# Reading a minibinder interface on a Rhodocyclales endonuclease-domain protein, one variant at a time

The residue that gives this site its character is an arginine on a strand, met by three separate acids from the starting binder. Beside it runs a helix with a greasy face and a few acids of its own, so a binder here has to satisfy positive charge, negative charge and bare hydrophobic surface at once. The target is a putative restriction endonuclease domain-containing protein from Rhodocyclales, and the binder is a 64-residue minibinder.

These structures and binding outcomes are computed predictions, not measurements.

Target sequence: MGQEQLIPRLMSADEFYAWLESQSERYELVDGQPLLMAGATIAHDTVVMNASRLIGNQLLGKPCRPRSADIAVKISTHQVRYPDLSVDCGDPAGTSREAAKPTLVIEVESPSTGMVDAIDKLEEYKSLPSMQYILLVSIKRPRVRFYFRNAAGAWDSQVIIGMESQIEMPLIGVMLSLGDLYYDLSFDAGQK

Starting binder: VFRFNDYDYDDQEFFYDLHDQARYLKRNGDDYDPEEFLEDFKDYVGDEDFDDWFDEDEILRLLR

The two are predicted to dock like this:
């Protein structure tokens, strides 16, 4: 093994944040193990940048703040995710590495994500008490899976299709049109 | 009541749709049975396509 006696078999979130300081790559923490994250494409980045601008502009003067993919969403002691964008309705210290009250996460679809891991990640976000909205954004077609809590507090979903469609998130005071979200991307008509 | 959309089987949207329907039925159906749902899914896909594209245990994991 050759390991140092102080390295735990399962990393806690705090050990993970410290470990990241010596790494040049991006990782998530899954079941206490660092997993390498894939790089982004220009199409993926375009959508993330559009969402960041649109949401950031609408949150000016409001208590919630957008967070980039560099800010963790901690699921548990041994589970840490980095969504492409989150909205944090807490007030963390400026030195914090994690959102205090993540209320929206946006994940832009990546071809490198395995389906079991994608479903596990979705259920992890749903489990967070502060979470109210989850957006799963396609880059292959103008389509967003919109998860939200219904009146009973349970999670419902809606598939939003087309450049003229809108997503309303009144609990954080944000509305997104798909046309704005997908600005500078184009789609073939037969890709539905 | 299950609804199966026409997807390419390697499309991630297919798995999200399957999972969302299972969760909805589990929450709202007195008689939700993951193995019965799996059989309905196999009937929709067809036995050869199911065997070619899917792992039964993995699908059951999504449904439970």
């Amino acid at each position: 093994m050759g390991q140092e006696q102080l390295i735990p078999r399962l990393m806690s979130a705090d050990e993970f944040y410290a470990w990241l300081e010596s790494q040049s790559e991006r990782y998530e923490l899954v079941d206490g193990q660092p997993l390498l994250m894939a790089g982004a494409t220009i199409a993926h980045d375009t959508v993330v940048m559009n969402a960041s601008r649109l949401i950031g502009n609408q949150l000016l003067g409001k208590p919630c703040r957008p967070r980039s993919a560099d800010i963790a969403v901690k699921i548990s002691t041994h589970q840490v995710r980095y969504p492409d964008l989150s909205v944090d309705c807490g007030d963390p210290a400026g030195t914090s590495r994690e959102a205090a009250k993540p209320t929206l996460v946006i994940e832009v679809e990546s071809p490198s994500t395995g389906m079991v891991d994608a479903i596990d990640k979705l259920e992890e976000y749903k489990s967070l008490p502060s979470m109210q909205y989850i957006l799963l954004v396609s880059i292959k077609r103008p389509r967003v899976r919109f998860y939200f809590r219904n009146a009973a507090g349970a999670w419902d979903s809606q598939v939003i299709i087309g450049m003229e469609s809108q997503i309303e998130m009144p609990l954080i005071g944000v509305m997104l049109s798909l046309g704005d979200l997908y600005y500078d991307l184009s789609f073939d008509a037969g890709q539905k | 009541v299950f609804r199966f959309n026409d997807y390419d089987y390697d499309d991630q949207e297919f798995f999200y749709d399957l999972h969302d329907q299972a969760r909805y039925l589990k929450r709202n159906g007195d008689d939700y049975d993951p193995e019965e749902f799996l059989e309905d899914f196999k009937d929709y896909v067809g036995d050869e396509d199911f065997d070619d594209w899917f792992d039964e245990d993995e699908i059951l994991r999504l449904l439970r």

The arginine is target R145. In the starting design, binder E13, D17 and D20 all form salt bridges with it. The greasy helix face is target M115, V116, A118, I119 and L122, covered by binder Q12, F15 and Y16 from helix 1 and by E58, R61 and L62 from helix 4. Binder R23 and R61 pair with the target acids E123 and D120, and binder R27 reaches the strand residues A154, W155 and D156.

Each variant is compared with the reference, meaning the best-ranked design so far.

## 1. R27K + R61E + L62R

R27 packs against target A154, hydrogen-bonds to the backbone of W155 and forms a salt bridge with D156. On helix 4, R61 lies against V116 and pairs with D120, while L62 covers I119. The first substitution keeps its positive charge, the second reverses it, and the third puts a charge where there was a plain hydrophobic side chain.

The variant ranks worse, and the starting design stays the reference. The model gives no trustworthy placement for the new side chains. A likely contributor is R61E, which would put a negative charge near the acid D120, but the three substitutions can't be separated.

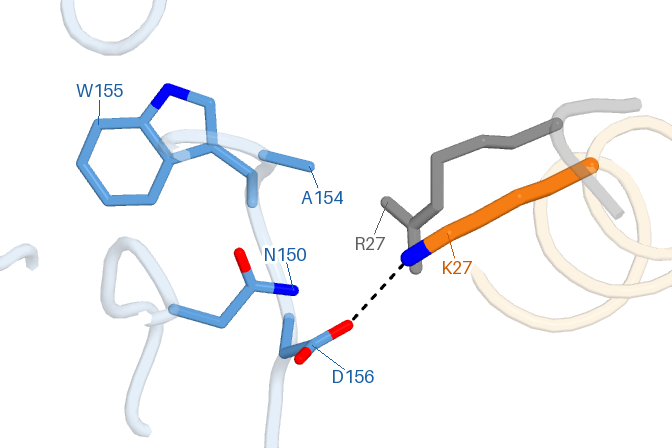
Close-up of R27K with target N150, A154, W155 and D156; the old side chain is gray, the new one orange and the target blue. Dashes in these pictures mark polar contacts in a single prediction; the text goes by what most predictions agree on, which may be fewer bonds.

## 2. D20E + R27S + L62F

D20 forms a salt bridge with R145, hydrogen-bonds to Y147 and S157, and packs against Y147. R27 has the A154, W155 and D156 contacts described above, and L62 sits on I119. Here the acid gets longer, the arginine becomes a small polar residue, and the leucine becomes a larger aromatic.

This one is predicted to be harmful, so the reference is unchanged. Again the computed complex is too uncertain to read new contacts from. Serine is too short and uncharged to replace R27's salt bridge, which may account for part of the loss.

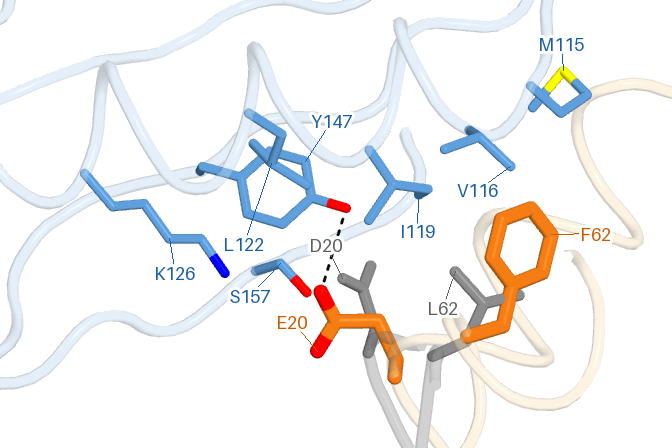
Close-up of D20E and L62F with target M115, V116, I119, L122, K126, Y147 and S157.

## 3. D17E + R27L + R61M

D17 forms a salt bridge with R145. R27 and R61 are the two arginines that pair with D156 and D120. The substitutions lengthen the acid and swap both arginines for uncharged hydrophobic residues.

The modelled interaction is essentially level with the reference, which is kept. E17 still pairs with R145. L27 has no lasting contact with the target, and M61 keeps the V116 packing but loses the salt bridge. Elsewhere, E13 now packs against R145 and R23 against E123, though R23 also comes close to the like-charged K126. Those new contacts may offset the lost salt bridges.

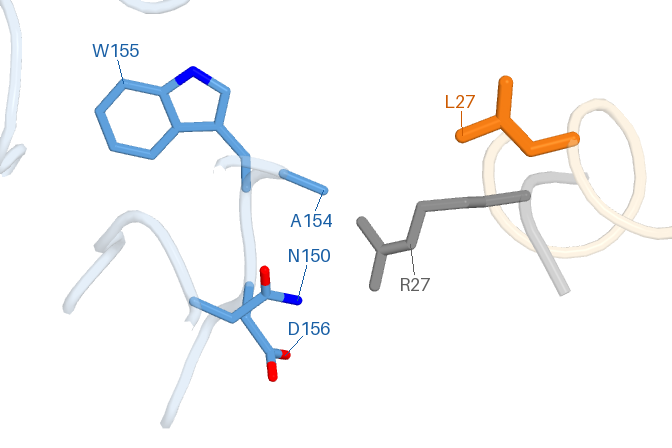
Close-up of R27L with target N150, A154, W155 and D156.

## 4. Q12N + D17E + R23H

Q12 rests on M115, D17 pairs with R145, and R23 forms a salt bridge with E123. The variant shortens the amide, lengthens the acid and replaces the arginine with histidine.

The prediction is harmless: no real change, and no new reference. N12 trades the M115 packing for a hydrogen bond to the backbone of T113, and E17 keeps the salt bridge. H23 holds nothing steadily, while E58 and L62 both gain packing on M115. The extra hydrophobic cover of M115 plausibly makes up for the lost E123 pairing.

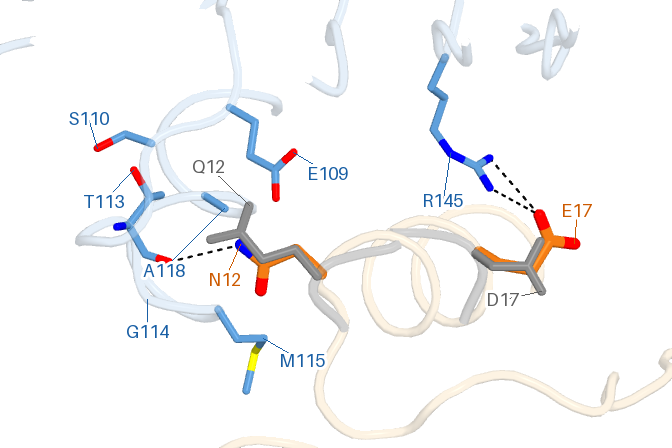
Close-up of Q12N and D17E with target E109, S110, T113, G114, M115, A118 and R145.

## 5. E13W + Y16F + D17Y

E13 packs against R143 and forms a salt bridge with R145, to which D17 also pairs. Y16 lies across A118, I119, L122, L136 and R145. The variant turns both acids into aromatics, while Y16F removes only a hydroxyl.

The modelled interface deteriorates, and the reference stands. No dependable pose comes out, so the new contacts are unknown. Two of the three acids facing R145 are gone, and tryptophan and tyrosine can't form salt bridges, which is the simplest explanation.

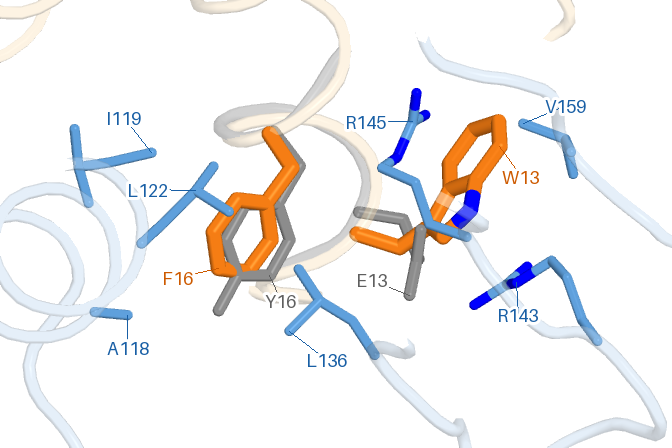
Close-up of Y16F and E13W with target A118, I119, L122, L136, R143, R145 and V159.

## 6. D11W + E58R + L62D

D11 forms a salt bridge with R141. E58 packs against V116 and L62 against I119. An acid becomes a large aromatic, another acid becomes a base, and a leucine becomes an acid.

The variant ranks worse and is set aside. Its predicted pose isn't reliable enough to interpret. L62D is a reasonable suspect, since a charged side chain is a poor partner for the hydrophobic I119, but the other two changes may contribute.

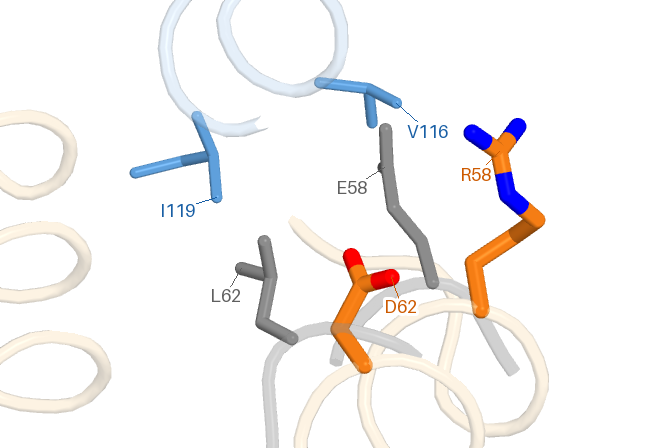
Close-up of E58R and L62D, laid onto the earlier design's pose, with target V116 and I119.

## 7. Y16L + R27V + R61N

Y16 is the broad aromatic contact across the helix face and R145. R27 serves A154, W155 and D156, and R61 serves V116 and D120. The variant puts a smaller hydrophobic at 16 and removes the charge at both 27 and 61.

It is predicted to destabilize the complex, so the reference doesn't move. The new side chains can't be placed with confidence. The old contacts don't settle the cause either: variant 3 also removed the charge at 27 and 61, and it held level.

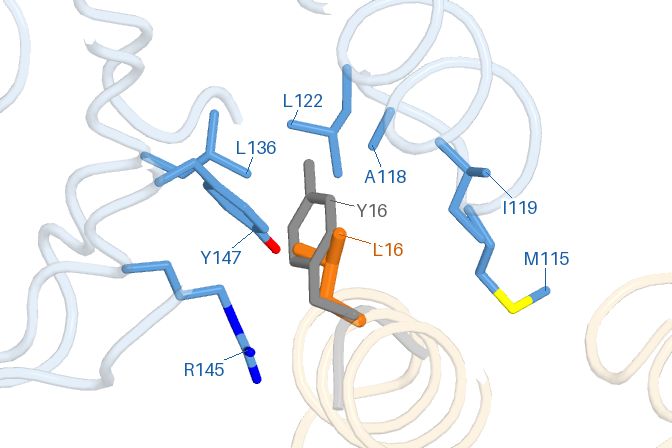
Close-up of Y16L with target M115, A118, I119, L122, L136, R145 and Y147.

## 8. Y7K + R23F + E58N

Y7, in the loop before helix 1, only grazes R143 and R145. R23 pairs with E123, and E58 packs against V116. The loop tyrosine becomes a base, the arginine an aromatic and the glutamate a neutral amide.

The modelled interaction gets much weaker, and the reference remains. There is no confident structure to show where the new residues go. Y7K would bring a positive charge near two target arginines, so repulsion probably contributes.

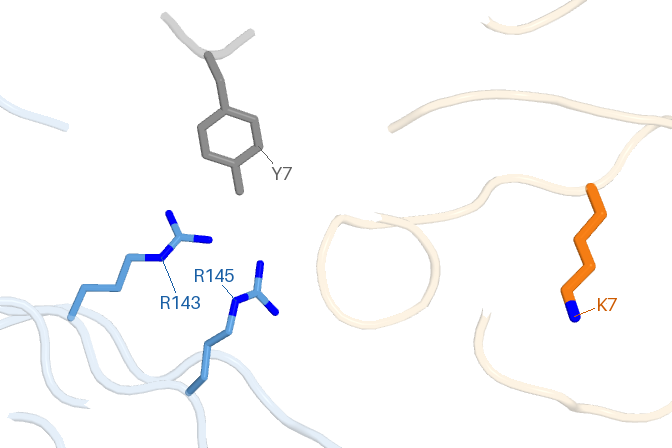
Close-up of Y7K, laid onto the earlier design's pose, with target R143 and R145.

## 9. E13Y + R61E + L62F

E13 has its salt bridge with R145 and its packing on R143. R61 pairs with D120, and L62 covers I119. The variant replaces an acid with tyrosine, reverses a charge and enlarges a hydrophobic.

It ranks far worse, leaving the reference as it was. The model commits to no clear arrangement. Two charge pairings are undone together, with E61 also facing an acid, and that fits the size of the drop without singling out one substitution.

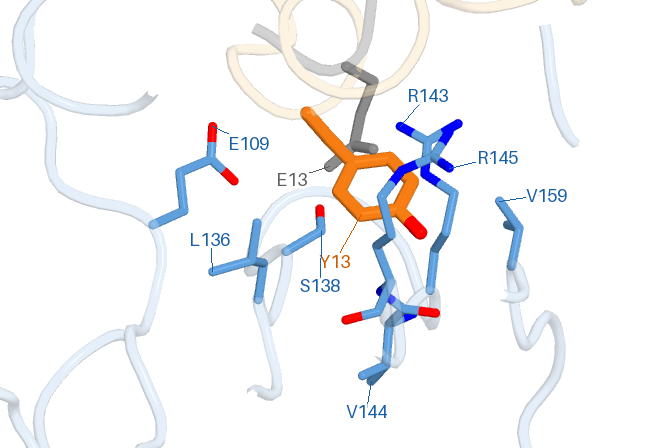
Close-up of E13Y with target E109, L136, S138, R143, V144, R145 and V159.

## 10. Y7D + Q12L + H19Y

Y7 grazes R143 and R145, and Q12 rests on M115. H19 packs against I119 and E123 and hydrogen-bonds to E123. The variant places an acid in the loop, a hydrophobic residue at 12 and a larger aromatic at 19.

The modelled interface improves by a large margin, and this variant becomes the reference. L12 stays on M115, and Y19 keeps the contacts H19 had. D7 touches nothing steadily. The whole pose shifts: F15 gains I119, and F41 and F54 gain M115, while D11 loses R141 and Y16 loses A118 and L122. Fuller hydrophobic cover of M115 is the likeliest reason, though the three substitutions can't be told apart.

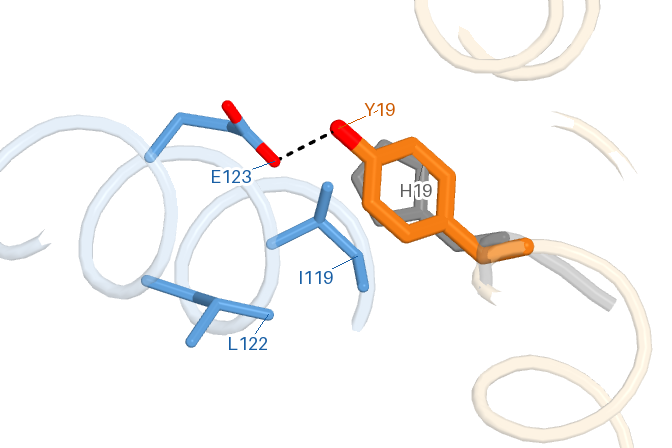
Close-up of H19Y with target I119, L122 and E123.

## 11. D8Y + D17N + I59H

In the new reference, D8 has no steady contact, D17 pairs with R145, and I59 just reaches M115 and V116. The substitutions swap a loop acid for an aromatic, neutralize D17 and put a polar ring at 59.

The variant is predicted to be very harmful, and the reference holds. Its pose is too poorly defined to list contacts. D17N has nearly the shape of the original but no negative charge for R145, so the lost salt bridge is a good candidate.

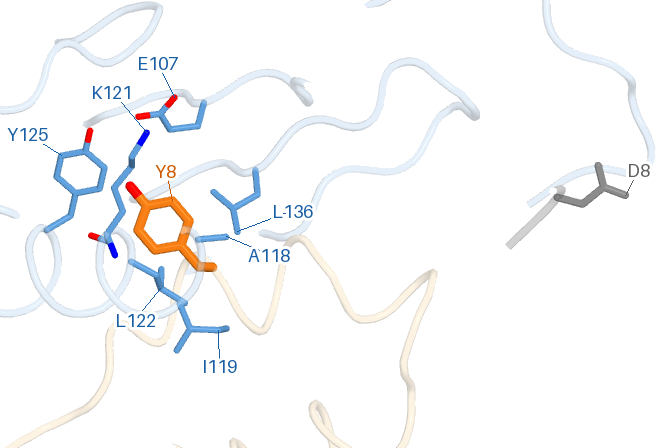
Close-up of D8Y, laid onto the earlier design's pose, with target E107, A118, I119, K121, L122, Y125 and L136.

## 12. Y16L + Y24R + F54Y

Y16 now packs against I119, L136 and R145. Y24 has no lasting contact, and F54 sits on M115. The variant trades an aromatic for leucine, puts a positive charge at 24 and adds a hydroxyl at 54.

It ranks better and is the new reference. L16 keeps I119 and R145 but gives up L136, Y54 stays on M115, and R24 lightly touches D156 and S157. L12 also gains A118. A positive charge near D156 is a sensible source of some of the gain, but nothing here isolates it.

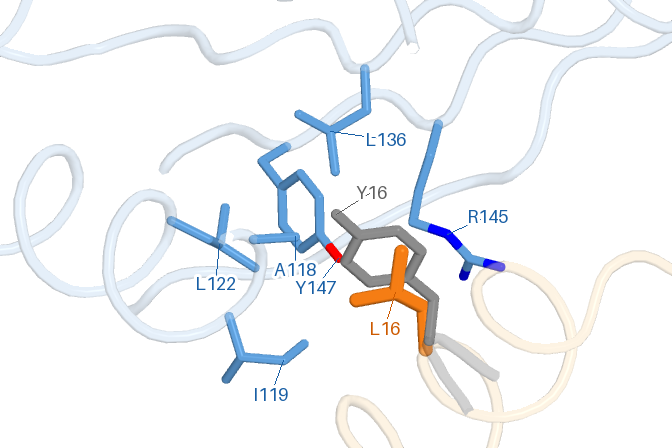
Close-up of Y16L with target A118, I119, L122, L136, R145 and Y147.

## 13. D8S + Y9D + D11P

D8 makes a hydrogen bond to R141 through its own backbone. Y9 brushes K140 and R141, and D11 brushes M115. The variant removes one loop acid, adds another and places a proline at 11.

The result is roughly neutral, and the reference is retained. S8 keeps the backbone hydrogen bond, D9 still brushes K140, and P11 still brushes M115. F2 gains packing on I42 and backbone pairing with D184 and S186. The little change at 8 makes sense, because that bond doesn't use the side chain.

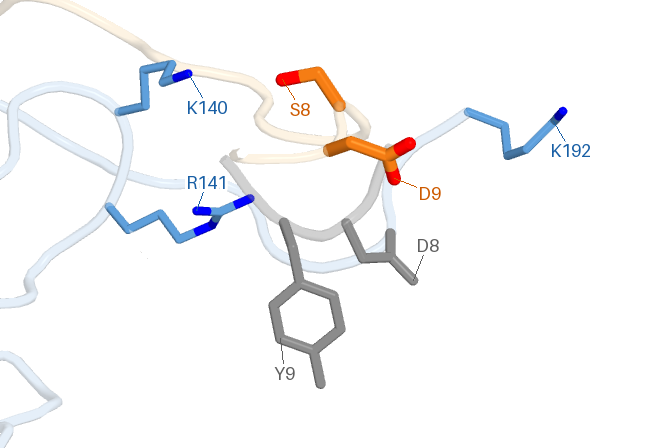
Close-up of Y9D and D8S with target K140, R141 and K192.

## 14. D7W + D17Y + Y54I

D7 has no steady contact, D17 pairs with R145, and Y54 lies on M115. The variant puts aromatics at 7 and 17 and a branched aliphatic at 54.

The modelled interaction weakens greatly, so the reference is kept. W7 does land on M115, but I54 no longer reaches it, and Y17 merely brushes R145. The missing charge at 17 is the most probable cause, in line with variant 11.

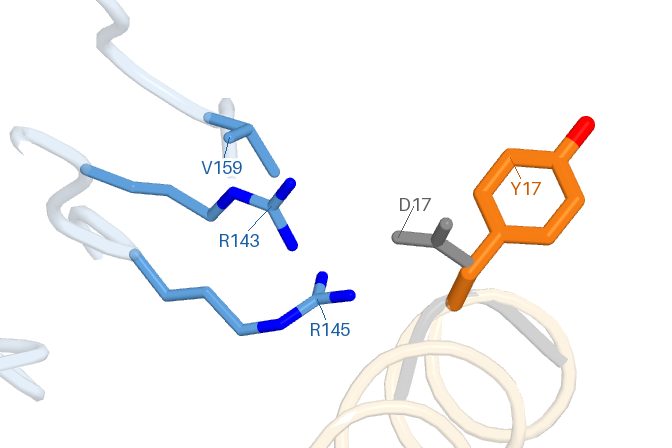
Close-up of D17Y with target R143, R145 and V159.

## 15. F4A + E13D + Y19A

F4 packs against P111 and K140. E13 forms salt bridges with R143 and R145, with a further hydrogen bond from its backbone to R145, although it sits near the like-charged E109. Y19 packs against I119 and E123 and hydrogen-bonds to E123. Two aromatics become alanine, and the glutamate becomes a shorter acid.

The variant is predicted to destabilize the complex and isn't adopted. D13 keeps both salt bridges, but A4 and A19 hold nothing. The pose shifts, with L16 losing I119 and R27 losing A154. Alanine is probably too small to do the work of either aromatic.

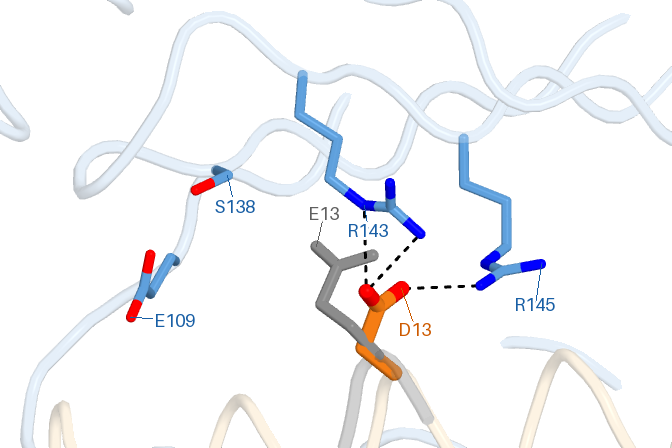
Close-up of E13D with target E109, S138, R143 and R145.

## 16. D8W + F15V + R24H

D8 supplies the backbone hydrogen bond to R141, F15 packs against M115 and I119, and R24 lightly touches D156 and S157. The variant puts a bulky aromatic in the loop, a small aliphatic at 15 and histidine at 24.

It ranks far worse, with no change of reference. W8 loses the R141 bond, H24 has no steady partner, and V15 keeps M115 but not I119. L16 lets go of I119 as well. Valine's smaller size may explain the thinner cover of I119, though the whole drop can't be assigned to it.

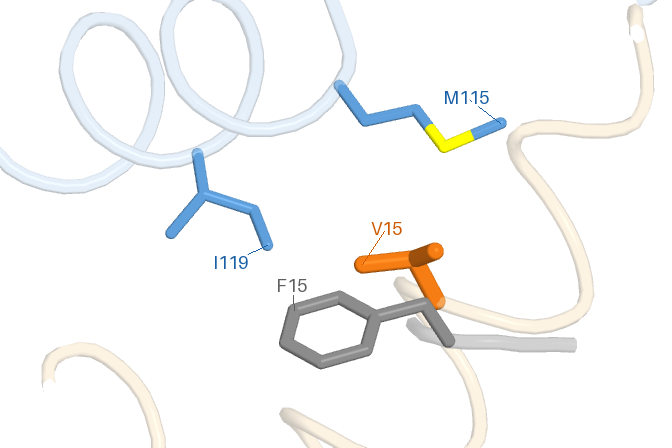
Close-up of F15V with target M115 and I119.

## 17. F2L + L16I + D20W

F2 has no steady contact in the reference. L16 packs against I119 and R145, and D20 has its salt bridge with R145 plus the hydrogen bonds to Y147 and S157. Two hydrophobics change shape, and an acid becomes tryptophan.

The modelled interface deteriorates badly, and the reference survives. No credible pose is available for the new side chains. D20W removes an acid with several polar partners, which tryptophan can't match in charge, so it is the leading suspect.

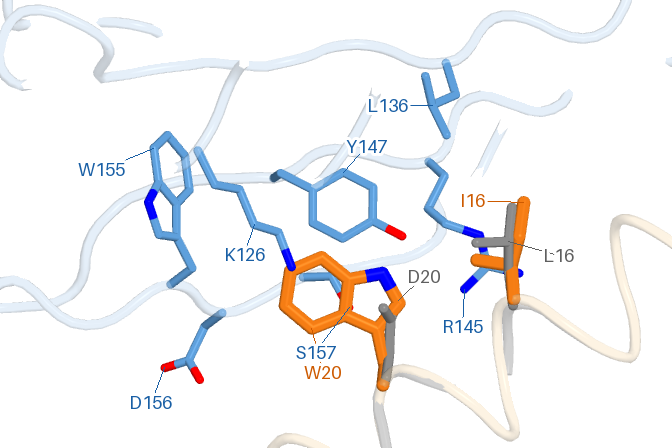
Close-up of L16I and D20W, laid onto the earlier design's pose, with target K126, L136, R145, Y147, W155, D156 and S157.

## 18. D11P + F15L + E58D

D11 brushes M115, F15 packs against M115 and I119, and E58 packs against V116. The variant puts proline at 11, a smaller hydrophobic at 15 and a shorter acid at 58.

It is predicted to be helpful and becomes the reference. P11 now packs properly against M115, L15 keeps both of its partners, and D58 stays on V116. F2 gains I42, L185 and backbone pairing with D184, while L12 loses A118. An uncharged proline suits M115 better than an acid does, but D11P was neutral in variant 13, so the gain may depend on its companions.

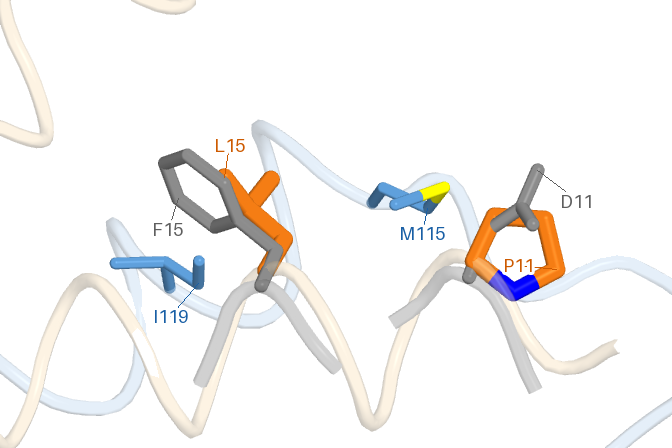
Close-up of F15L and D11P with target M115 and I119.

## The best design

The last variant is the best overall, and it ranks far better than the starting design.

Final binder: VFRFNDDDYDPLEFLLDLYDQARRLKRNGDDYDPEEFLEDFKDYVGDEDFDDWYDEDDILRLLR

Its modelled interface is confident. R24 now forms a salt bridge with D156 and hydrogen-bonds to S157, D6 pairs with R141, and F2 and F4 line the target's I42, A43 and L185.

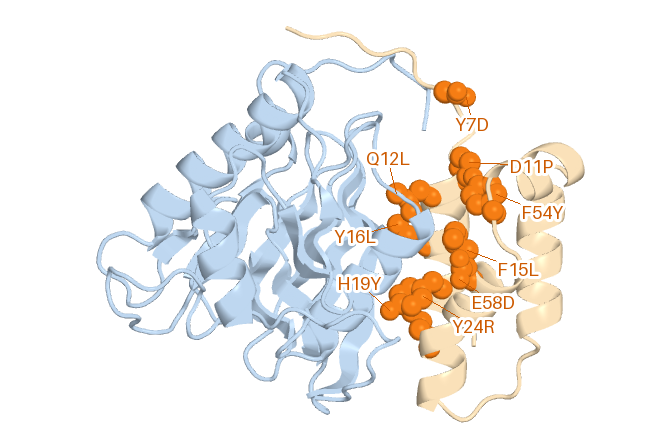
The whole final complex, with the target pale blue, the binder pale orange and the side chains that differ from the start shown as orange spheres.

## What this target wants from a binder

The predictions favor acids facing R143 and R145. At 17, glutamate is tolerated in place of aspartate, while every variant with a neutral residue there ranks worse. Position 13 looks similar: its aromatic replacements all sit in losing variants, and aspartate keeps the salt bridges. At 20, keep the aspartate; even glutamate appears only in a losing combination.

Against M115, V116 and I119, the predictions favor medium-sized hydrophobics. Leucine serves well at 12 and 15, and at 16 in the later designs, though it also appears there in one losing combination. An aromatic at 54 holds M115. Leucine is also the safest choice at 62, where arginine, aspartate and phenylalanine all come with losses. Tyrosine suits 19, beside I119 and E123, and alanine there gives up the contact.

Positive charge belongs opposite the target's acids: R23 near E123, R24 and R27 near D156, R61 near D120. These pairings look helpful but not individually essential, since 23, 27 and 61 each lose their charge in some variant that holds level.

What to avoid is a base near R143 and R145, an acid at 61 and a charge at 62. These warnings rest on combined substitutions, so single changes at each position would be the best next test.